Student: The target is a CopC domain-containing protein from Brevundimonas: MSAQEHAAMPAAPASGIVTVPADNAMLSAAPQTFSATFPHAMTLKSLTVTGPATDTVNVEIAASTAPQMTVTTPLPTLAPGSYSAAWTATGSDGHEMNGTVRFMVH

The starting nanobody, numbered sequentially, is: QVQLQESGGGLVQAGGSLRLSCAASGSIFSIDSMGWYRQAPGKQRELVAHSNSGGRTLYADSVKGRFTISRDNAKNTVYLQMNSLKPEDTAVYYCNALILGRSGRVKPYWGQGTQVTVSS

Predicted complex (target, then binder):
Amino acid sequence: MSAQEHAAMPAAPASGIVTVPADNAMLSAAPQTFSATFPHAMTLKSLTVTGPATDTVNVEIAASTAPQMTVTTPLPTLAPGSYSAAWTATGSDGHEMNGTVRFMVH
Amino acid sequence: QVQLQESGGGLVQAGGSLRLSCAASGSIFSIDSMGWYRQAPGKQRELVAHSNSGGRTLYADSVKGRFTISRDNAKNTVYLQMNSLKPEDTAVYYCNALILGRSGRVKPYWGQGTQVTVSS
Repeated sequence: MSAQEHAAMPAAPASGIVTVPADNAMLSAAPQTFSATFPHAMTLKSLTVTGPATDTVNVEIAASTAPQMTVTTPLPTLAPGSYSAAWTATGSDGHEMNGTVRFMVH
Repeated sequence: QVQLQESGGGLVQAGGSLRLSCAASGSIFSIDSMGWYRQAPGKQRELVAHSNSGGRTLYADSVKGRFTISRDNAKNTVYLQMNSLKPEDTAVYYCNALILGRSGRVKPYWGQGTQVTVSS
């Protein structure tokens, strides 16, 4: 919470999509949620969180969530390490977006 | 087949308390984490509280000091003790569980929600 919130004053990336954790965040505690704020309402379709060595965590997203400007989804428990979160999202008209966020838990 | 069943919602006066419960049942290999989200009409769904496998908790700023999440791992059950309730806490509260399957994949499960209404 607090470490994620300290990193959550991110500059908007070039895509206009803001995430928590922010890209390249250095966190003192593992984030328990992932959130993305979109320029228009979207449904998060997939989230794959990959660790640096052996910790690959695949998180399936419930498809029944209505499109929202900010989508927050829980994360499984993450040990200290470096992570990559790859996400995909779609709007109600089929507009698709994707991105990758890197962060470290120490 | 996994099901999450919430209970404990209802109508309560401002300043009052409620305790929500959510039990996970079915074919469960291992529960990683459990938590609560809420959604008021016309608003986005938001995190309320989350508890990971090690018992570390996370709370939304709006509920810190008033709400307490706890788990009974033997019963695959998560609780939300809600004290000092305010009208702005009115929402449908959804239980969430992240459940590890035998394949090593973590899958989210959601309950159908329970209504909490706080009158002034």

Tutor: Every structure and binding change here is a computed prediction, unconfirmed by measurement.

Student: The binder's Asp32 touches target Pro76 and hydrogen-bonds to Thr77, its Arg56 contacts target Ala30 and Gln32, and its Ile99 has no steady partner. Is Asp32→Glu/Arg56→Asn/Ile99→Val predicted to make a better binder?

Tutor: No, a far worse one, with no reliable binding pose. Disturbed hydrogen bonds may be responsible, but the three swaps cannot be separated.

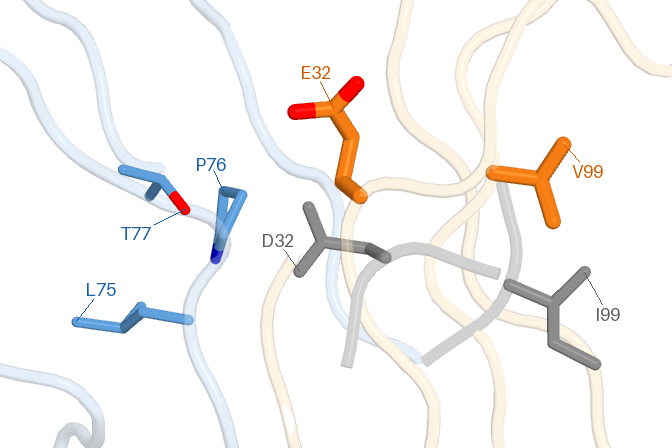
Asp32→Glu and Ile99→Val with target Leu75, Pro76 and Thr77, showing old side chains gray, new ones orange and target residues blue. The close-ups each come from a single predicted structure, whose polar contacts are dashed; some don't hold up in repeat predictions, and the text doesn't count them.

Student: Suppose Asp32→Ser alone alters that Thr77 partner. Would predicted binding be poorer?

Tutor: Yes, far poorer, and the pose is uncertain. Serine probably lacks the reach and the carboxylate needed to engage both the backbone and side chain of target Thr77.

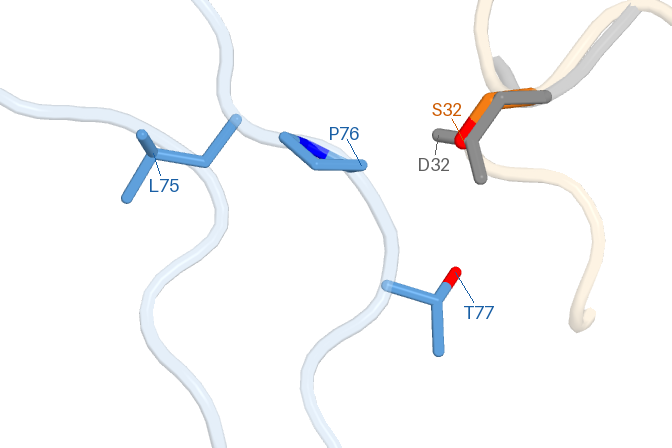
Asp32→Ser with target Pro76 and Thr77.

Student: How does predicted affinity change with Asp32→Leu, at the same spot?

Tutor: It falls sharply, again without a dependable pose. Leucine is roughly aspartate's shape but its side chain cannot hydrogen-bond, so shape alone seems insufficient.

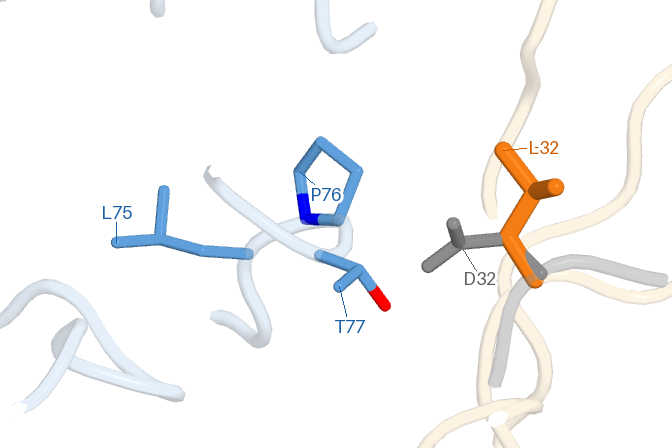
Asp32→Leu, overlaid on the parent's pose, with target Pro76 and Thr77.

Student: Neither binder glycine, Gly54 or Gly104, has a steady contact, while Arg56 meets target Ala30 and Gln32. Summarise the predicted consequence of Gly54→Arg/Arg56→Glu/Gly104→Ser.

Tutor: Enhanced binding, so this becomes the parent sequence. Arg54 lies against target Thr77 and hydrogen-bonds to Leu78's backbone. Glu56 only grazes target Gln32, and Ser104 has no steady partner. Arginine's new grip plausibly helps, though no swap is isolated.

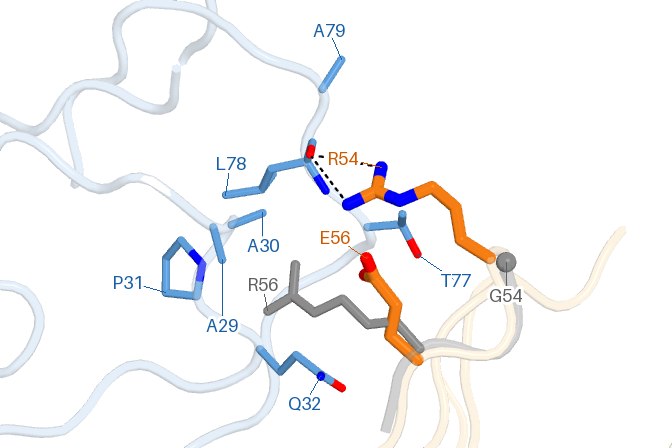
Gly54→Arg and Arg56→Glu with target Ala30, Gln32, Thr77 and Leu78.

Student: The binder's Asp32 and Asn52 both contact target Thr77, and its Val106 rests on target Val57 and Pro76. Does Asp32→Leu/Asn52→Thr/Val106→Phe improve predicted binding?

Tutor: No, it is far worse, with no trustworthy pose. Leu32 was already damaging alone, so we learn little about the other swaps.

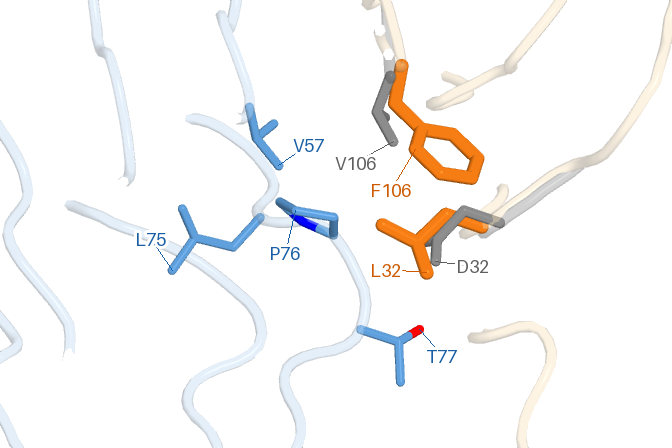
Asp32→Leu and Val106→Phe, overlaid on the parent's pose, with target Val57, Pro76 and Thr77.

Student: The binder's Pro108 sits against target Val59 and Glu60. With Pro108→Thr, would predicted binding be poorer?

Tutor: No, better, and this is the new parent sequence. Thr108 pairs backbone to backbone with target Glu60, hydrogen-bonds to Ala62's backbone and touches Pro74. Proline lacks a backbone NH, so replacing it probably lets CDR3 pair with this target strand, while threonine adds a hydroxyl. The binder's Arg105 also gains a salt bridge to Glu60.

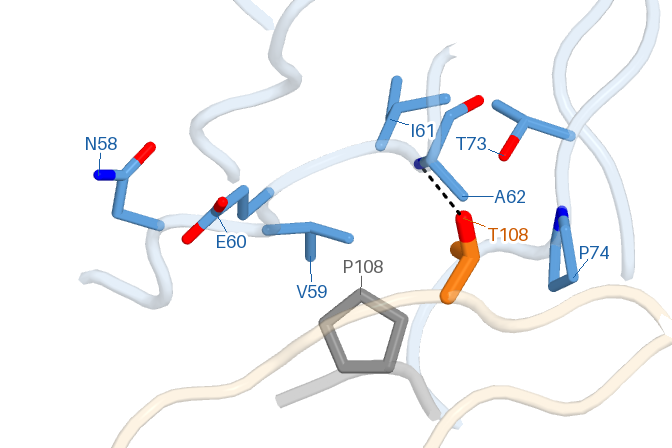
Pro108→Thr with target Val59, Glu60, Ala62 and Pro74.

Student: The binder's Ser53 hydrogen-bonds to target Thr77, Glu56 brushes target Gln32, and Thr108 holds target Glu60 and Ala62. Describe the predicted affinity change for Ser53→Glu/Glu56→Leu/Thr108→Trp.

Tutor: It drops steeply, and no convincing pose emerges. Tryptophan may crowd the strand, but the other swaps could also be responsible.

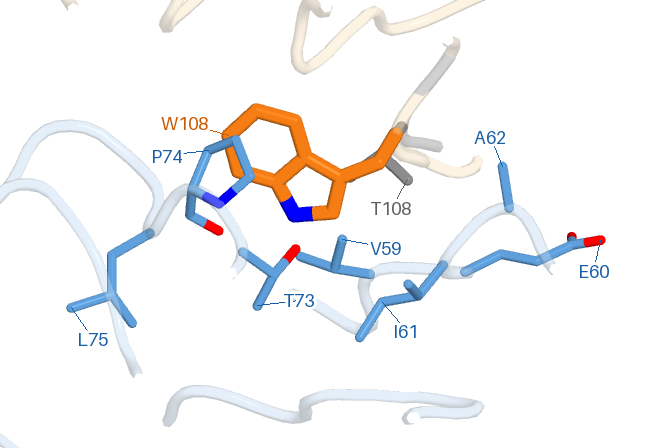
Thr108→Trp, overlaid on the parent's pose, with target Glu60, Ala62 and Pro74.

Student: The binder's Leu58 leans on target Gln32. What is the predicted consequence of Leu58→Gln?

Tutor: Reduced binding. Gln58 still touches target Gln32, while the binder's Leu98 trades target Val59 for Leu75. These contacts don't clearly explain the decline.

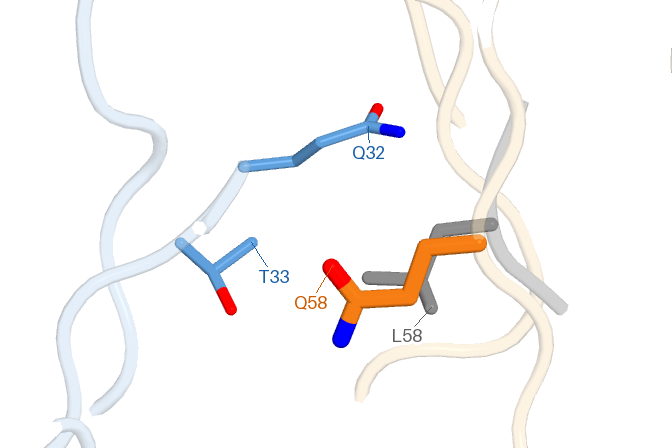
Leu58→Gln with target Gln32 and Thr33.

Student: The binder's Lys107 forms a salt bridge with target Glu60. Does Lys107→Arg make a better binder in the model?

Tutor: No, about the same, so Lys107 stays. Arginine keeps the salt bridge, suggesting either positive side chain serves.

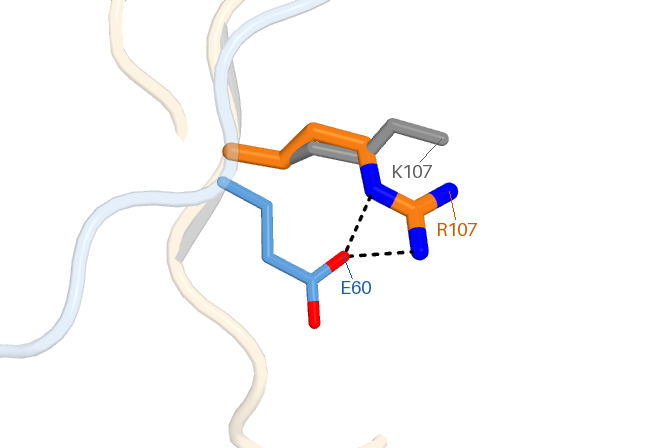
Lys107→Arg with target Glu60.

Student: The binder's Val106 touches target Val57 and pairs with Glu60's backbone. Suppose we have Val106→Ala. Would predicted binding suffer?

Tutor: No, it improves, giving a new parent sequence. Ala106 pairs with the backbones of target Asn58 and Glu60 and touches Val59, while the binder's Ser104 bonds to target Thr56 and Asn58. The smaller side chain probably lets the strands close together, apparently outweighing the loss of the salt bridges from binder Arg105 and Lys107.

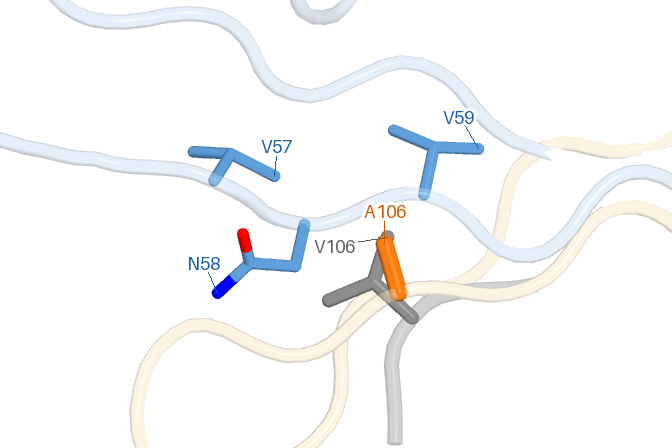
Val106→Ala with target Val57, Asn58 and Val59.

Student: The binder's Thr108 hydrogen-bonds to the backbones of target Glu60 and Ala62. How does predicted affinity respond to Thr108→Leu?

Tutor: It falls. Leu108 pairs with both backbones and adds contact with target Ile61 and Pro74, but the binder's Asn96 leaves Pro74 and Ser104 loses a bond to target Asn58. Extra bulk without a hydroxyl may unsettle neighbouring contacts.

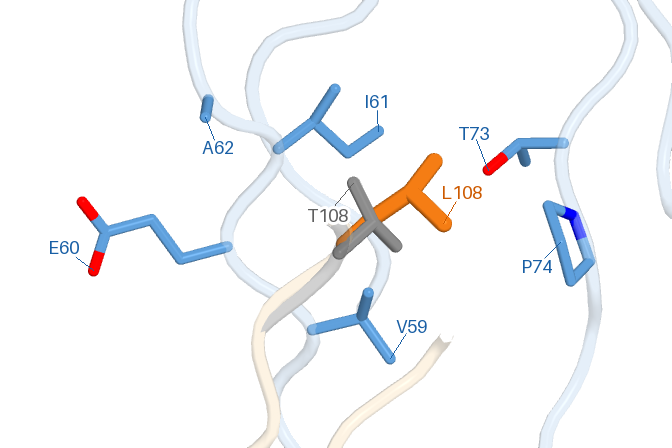
Thr108→Leu with target Glu60, Ile61, Ala62 and Pro74.

Student: The binder's Asp32 grips target Thr77, Ala106 pairs with target Asn58 and Glu60, and Lys107 touches Glu60. Summarise the prediction for Asp32→Glu/Ala106→Ile/Lys107→Arg.

Tutor: Weaker binding. Glu32 keeps only its bond to Thr77's backbone, and Ile106 no longer pairs with Asn58. Salt bridges to Glu60 return through Arg105 and Arg107, but seemingly cannot compensate. Either the longer acid or the bulkier residue at 106 could be costly.

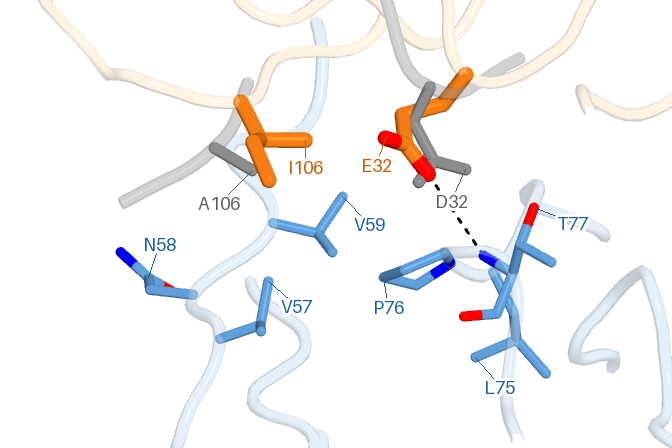
Asp32→Glu and Ala106→Ile with target Asn58, Val59, Pro76 and Thr77.

Student: The binder's Ser53 bonds to target Thr77 through both backbone and side chain. Is Ser53→Arg predicted to bind better?

Tutor: No, much the same, and Ser53 stays. Arg53 keeps the backbone bond and lies against Thr77, perhaps offsetting the lost hydroxyl bond.

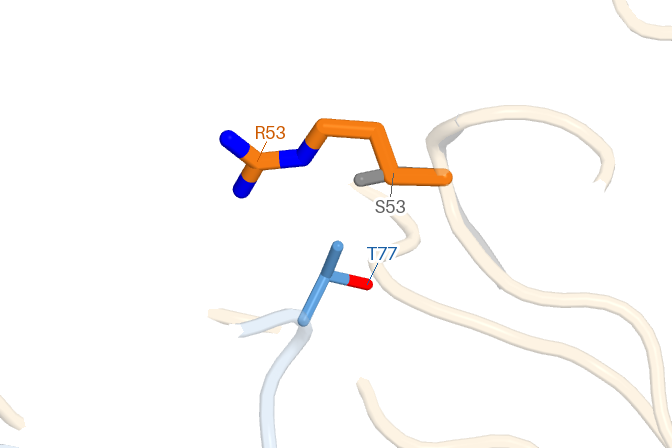
Ser53→Arg with target Thr77.

Student: The binder's Asn96 touches target Pro74, Ser104 bonds to target Thr56 and Asn58, and Thr108 to target Glu60 and Ala62. Would Asn96→Tyr/Ser104→Tyr/Thr108→His give poorer predicted binding?

Tutor: Yes, far poorer. Tyr96 still touches Pro74, but Tyr104 only skims the strand, and His108 keeps Glu60 while trading Ala62 for Pro74. Together, the three rings probably disrupt the close strand pairing.

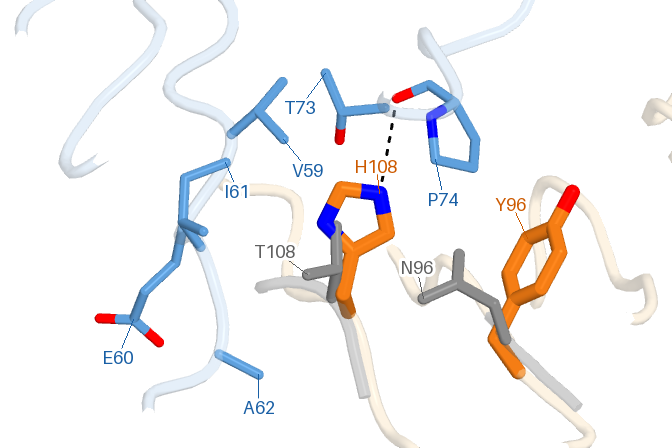
Asn96→Tyr and Thr108→His with target Glu60, Ala62 and Pro74.

Student: The binder's His50 touches target Gln32 and Pro74, Leu58 touches Gln32, and Ser104 bonds to target Thr56 and Asn58. Describe predicted affinity with His50→Asn/Leu58→Ser/Ser104→Asn.

Tutor: It holds about steady, so the parent sequence stays. Asn50 hydrogen-bonds to target Gln32, Ser58 still touches it, and Asn104 retains backbone pairing with target Asn58. These compact polar residues seem tolerated together, though gains and losses may cancel.

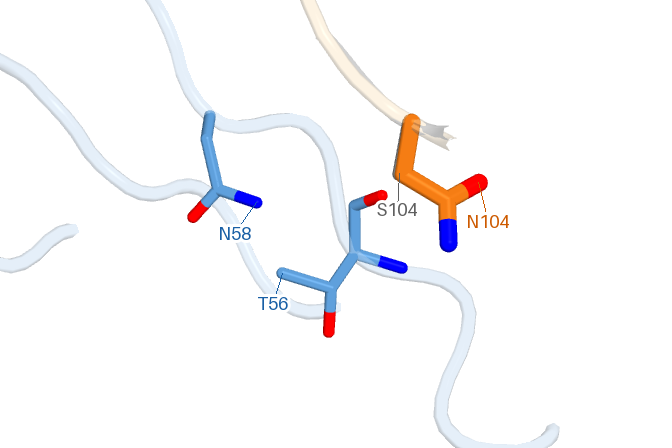
Ser104→Asn with target Thr56 and Asn58.

Student: The binder's Asp32 holds target Thr77, Arg54 reaches target Thr77 and Leu78, and Ser104 bonds to target Thr56 and Asn58. What is the predicted consequence of Asp32→His/Arg54→Asn/Ser104→Phe?

Tutor: Greatly reduced binding, with no credible pose. All three swaps alter hydrogen-bonding residues, so blame cannot be assigned, although every candidate replacing Asp32 fares worse.

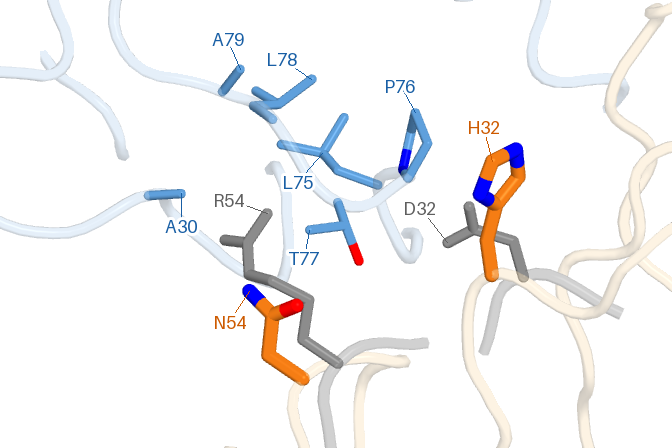
Asp32→His and Arg54→Asn with target Pro76, Thr77 and Leu78.

Student: Which design comes out best?

Tutor: The one carrying Gly54→Arg/Arg56→Glu/Gly104→Ser/Val106→Ala/Pro108→Thr. It has a confidently modelled interface and is predicted to bind far better than the start: QVQLQESGGGLVQAGGSLRLSCAASGSIFSIDSMGWYRQAPGKQRELVAHSNSRGETLYADSVKGRFTISRDNAKNTVYLQMNSLKPEDTAVYYCNALILGRSSRAKTYWGQGTQVTVSS

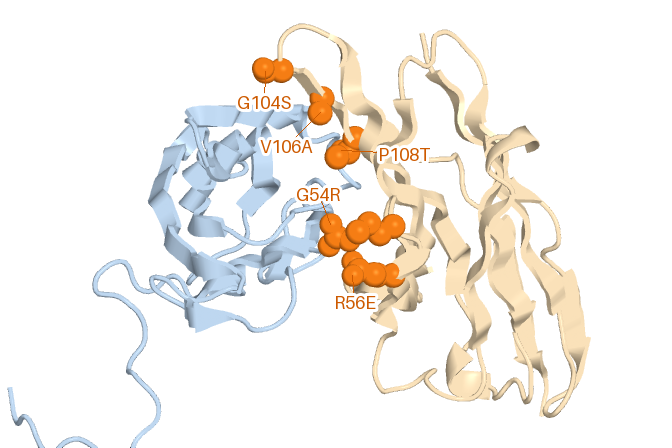
The final complex, with the target pale blue, the binder pale orange and changed side chains as orange spheres.

Student: What does this target want from a binder?

Tutor: The predictions favor two anchors. One is the target's Pro76–Leu78 loop, held by the short carboxylate of binder Asp32, the backbone at position 53 and probably the long side chain of Arg54. The other is the target's Thr56–Ala62 stretch, paired with CDR3 through a compact polar residue at 104, a small alanine at 106 and threonine at 108. Between them, binder Leu98 covers target Val59, Pro74 and Pro76, while at target Gln32, binder Leu58 is favored over glutamine.

The predictions argue against replacing Asp32, against proline or leucine at 108 and, less certainly, against bulky side chains at 104 and 106. Close backbone pairing appears to matter more than salt bridges to target Glu60.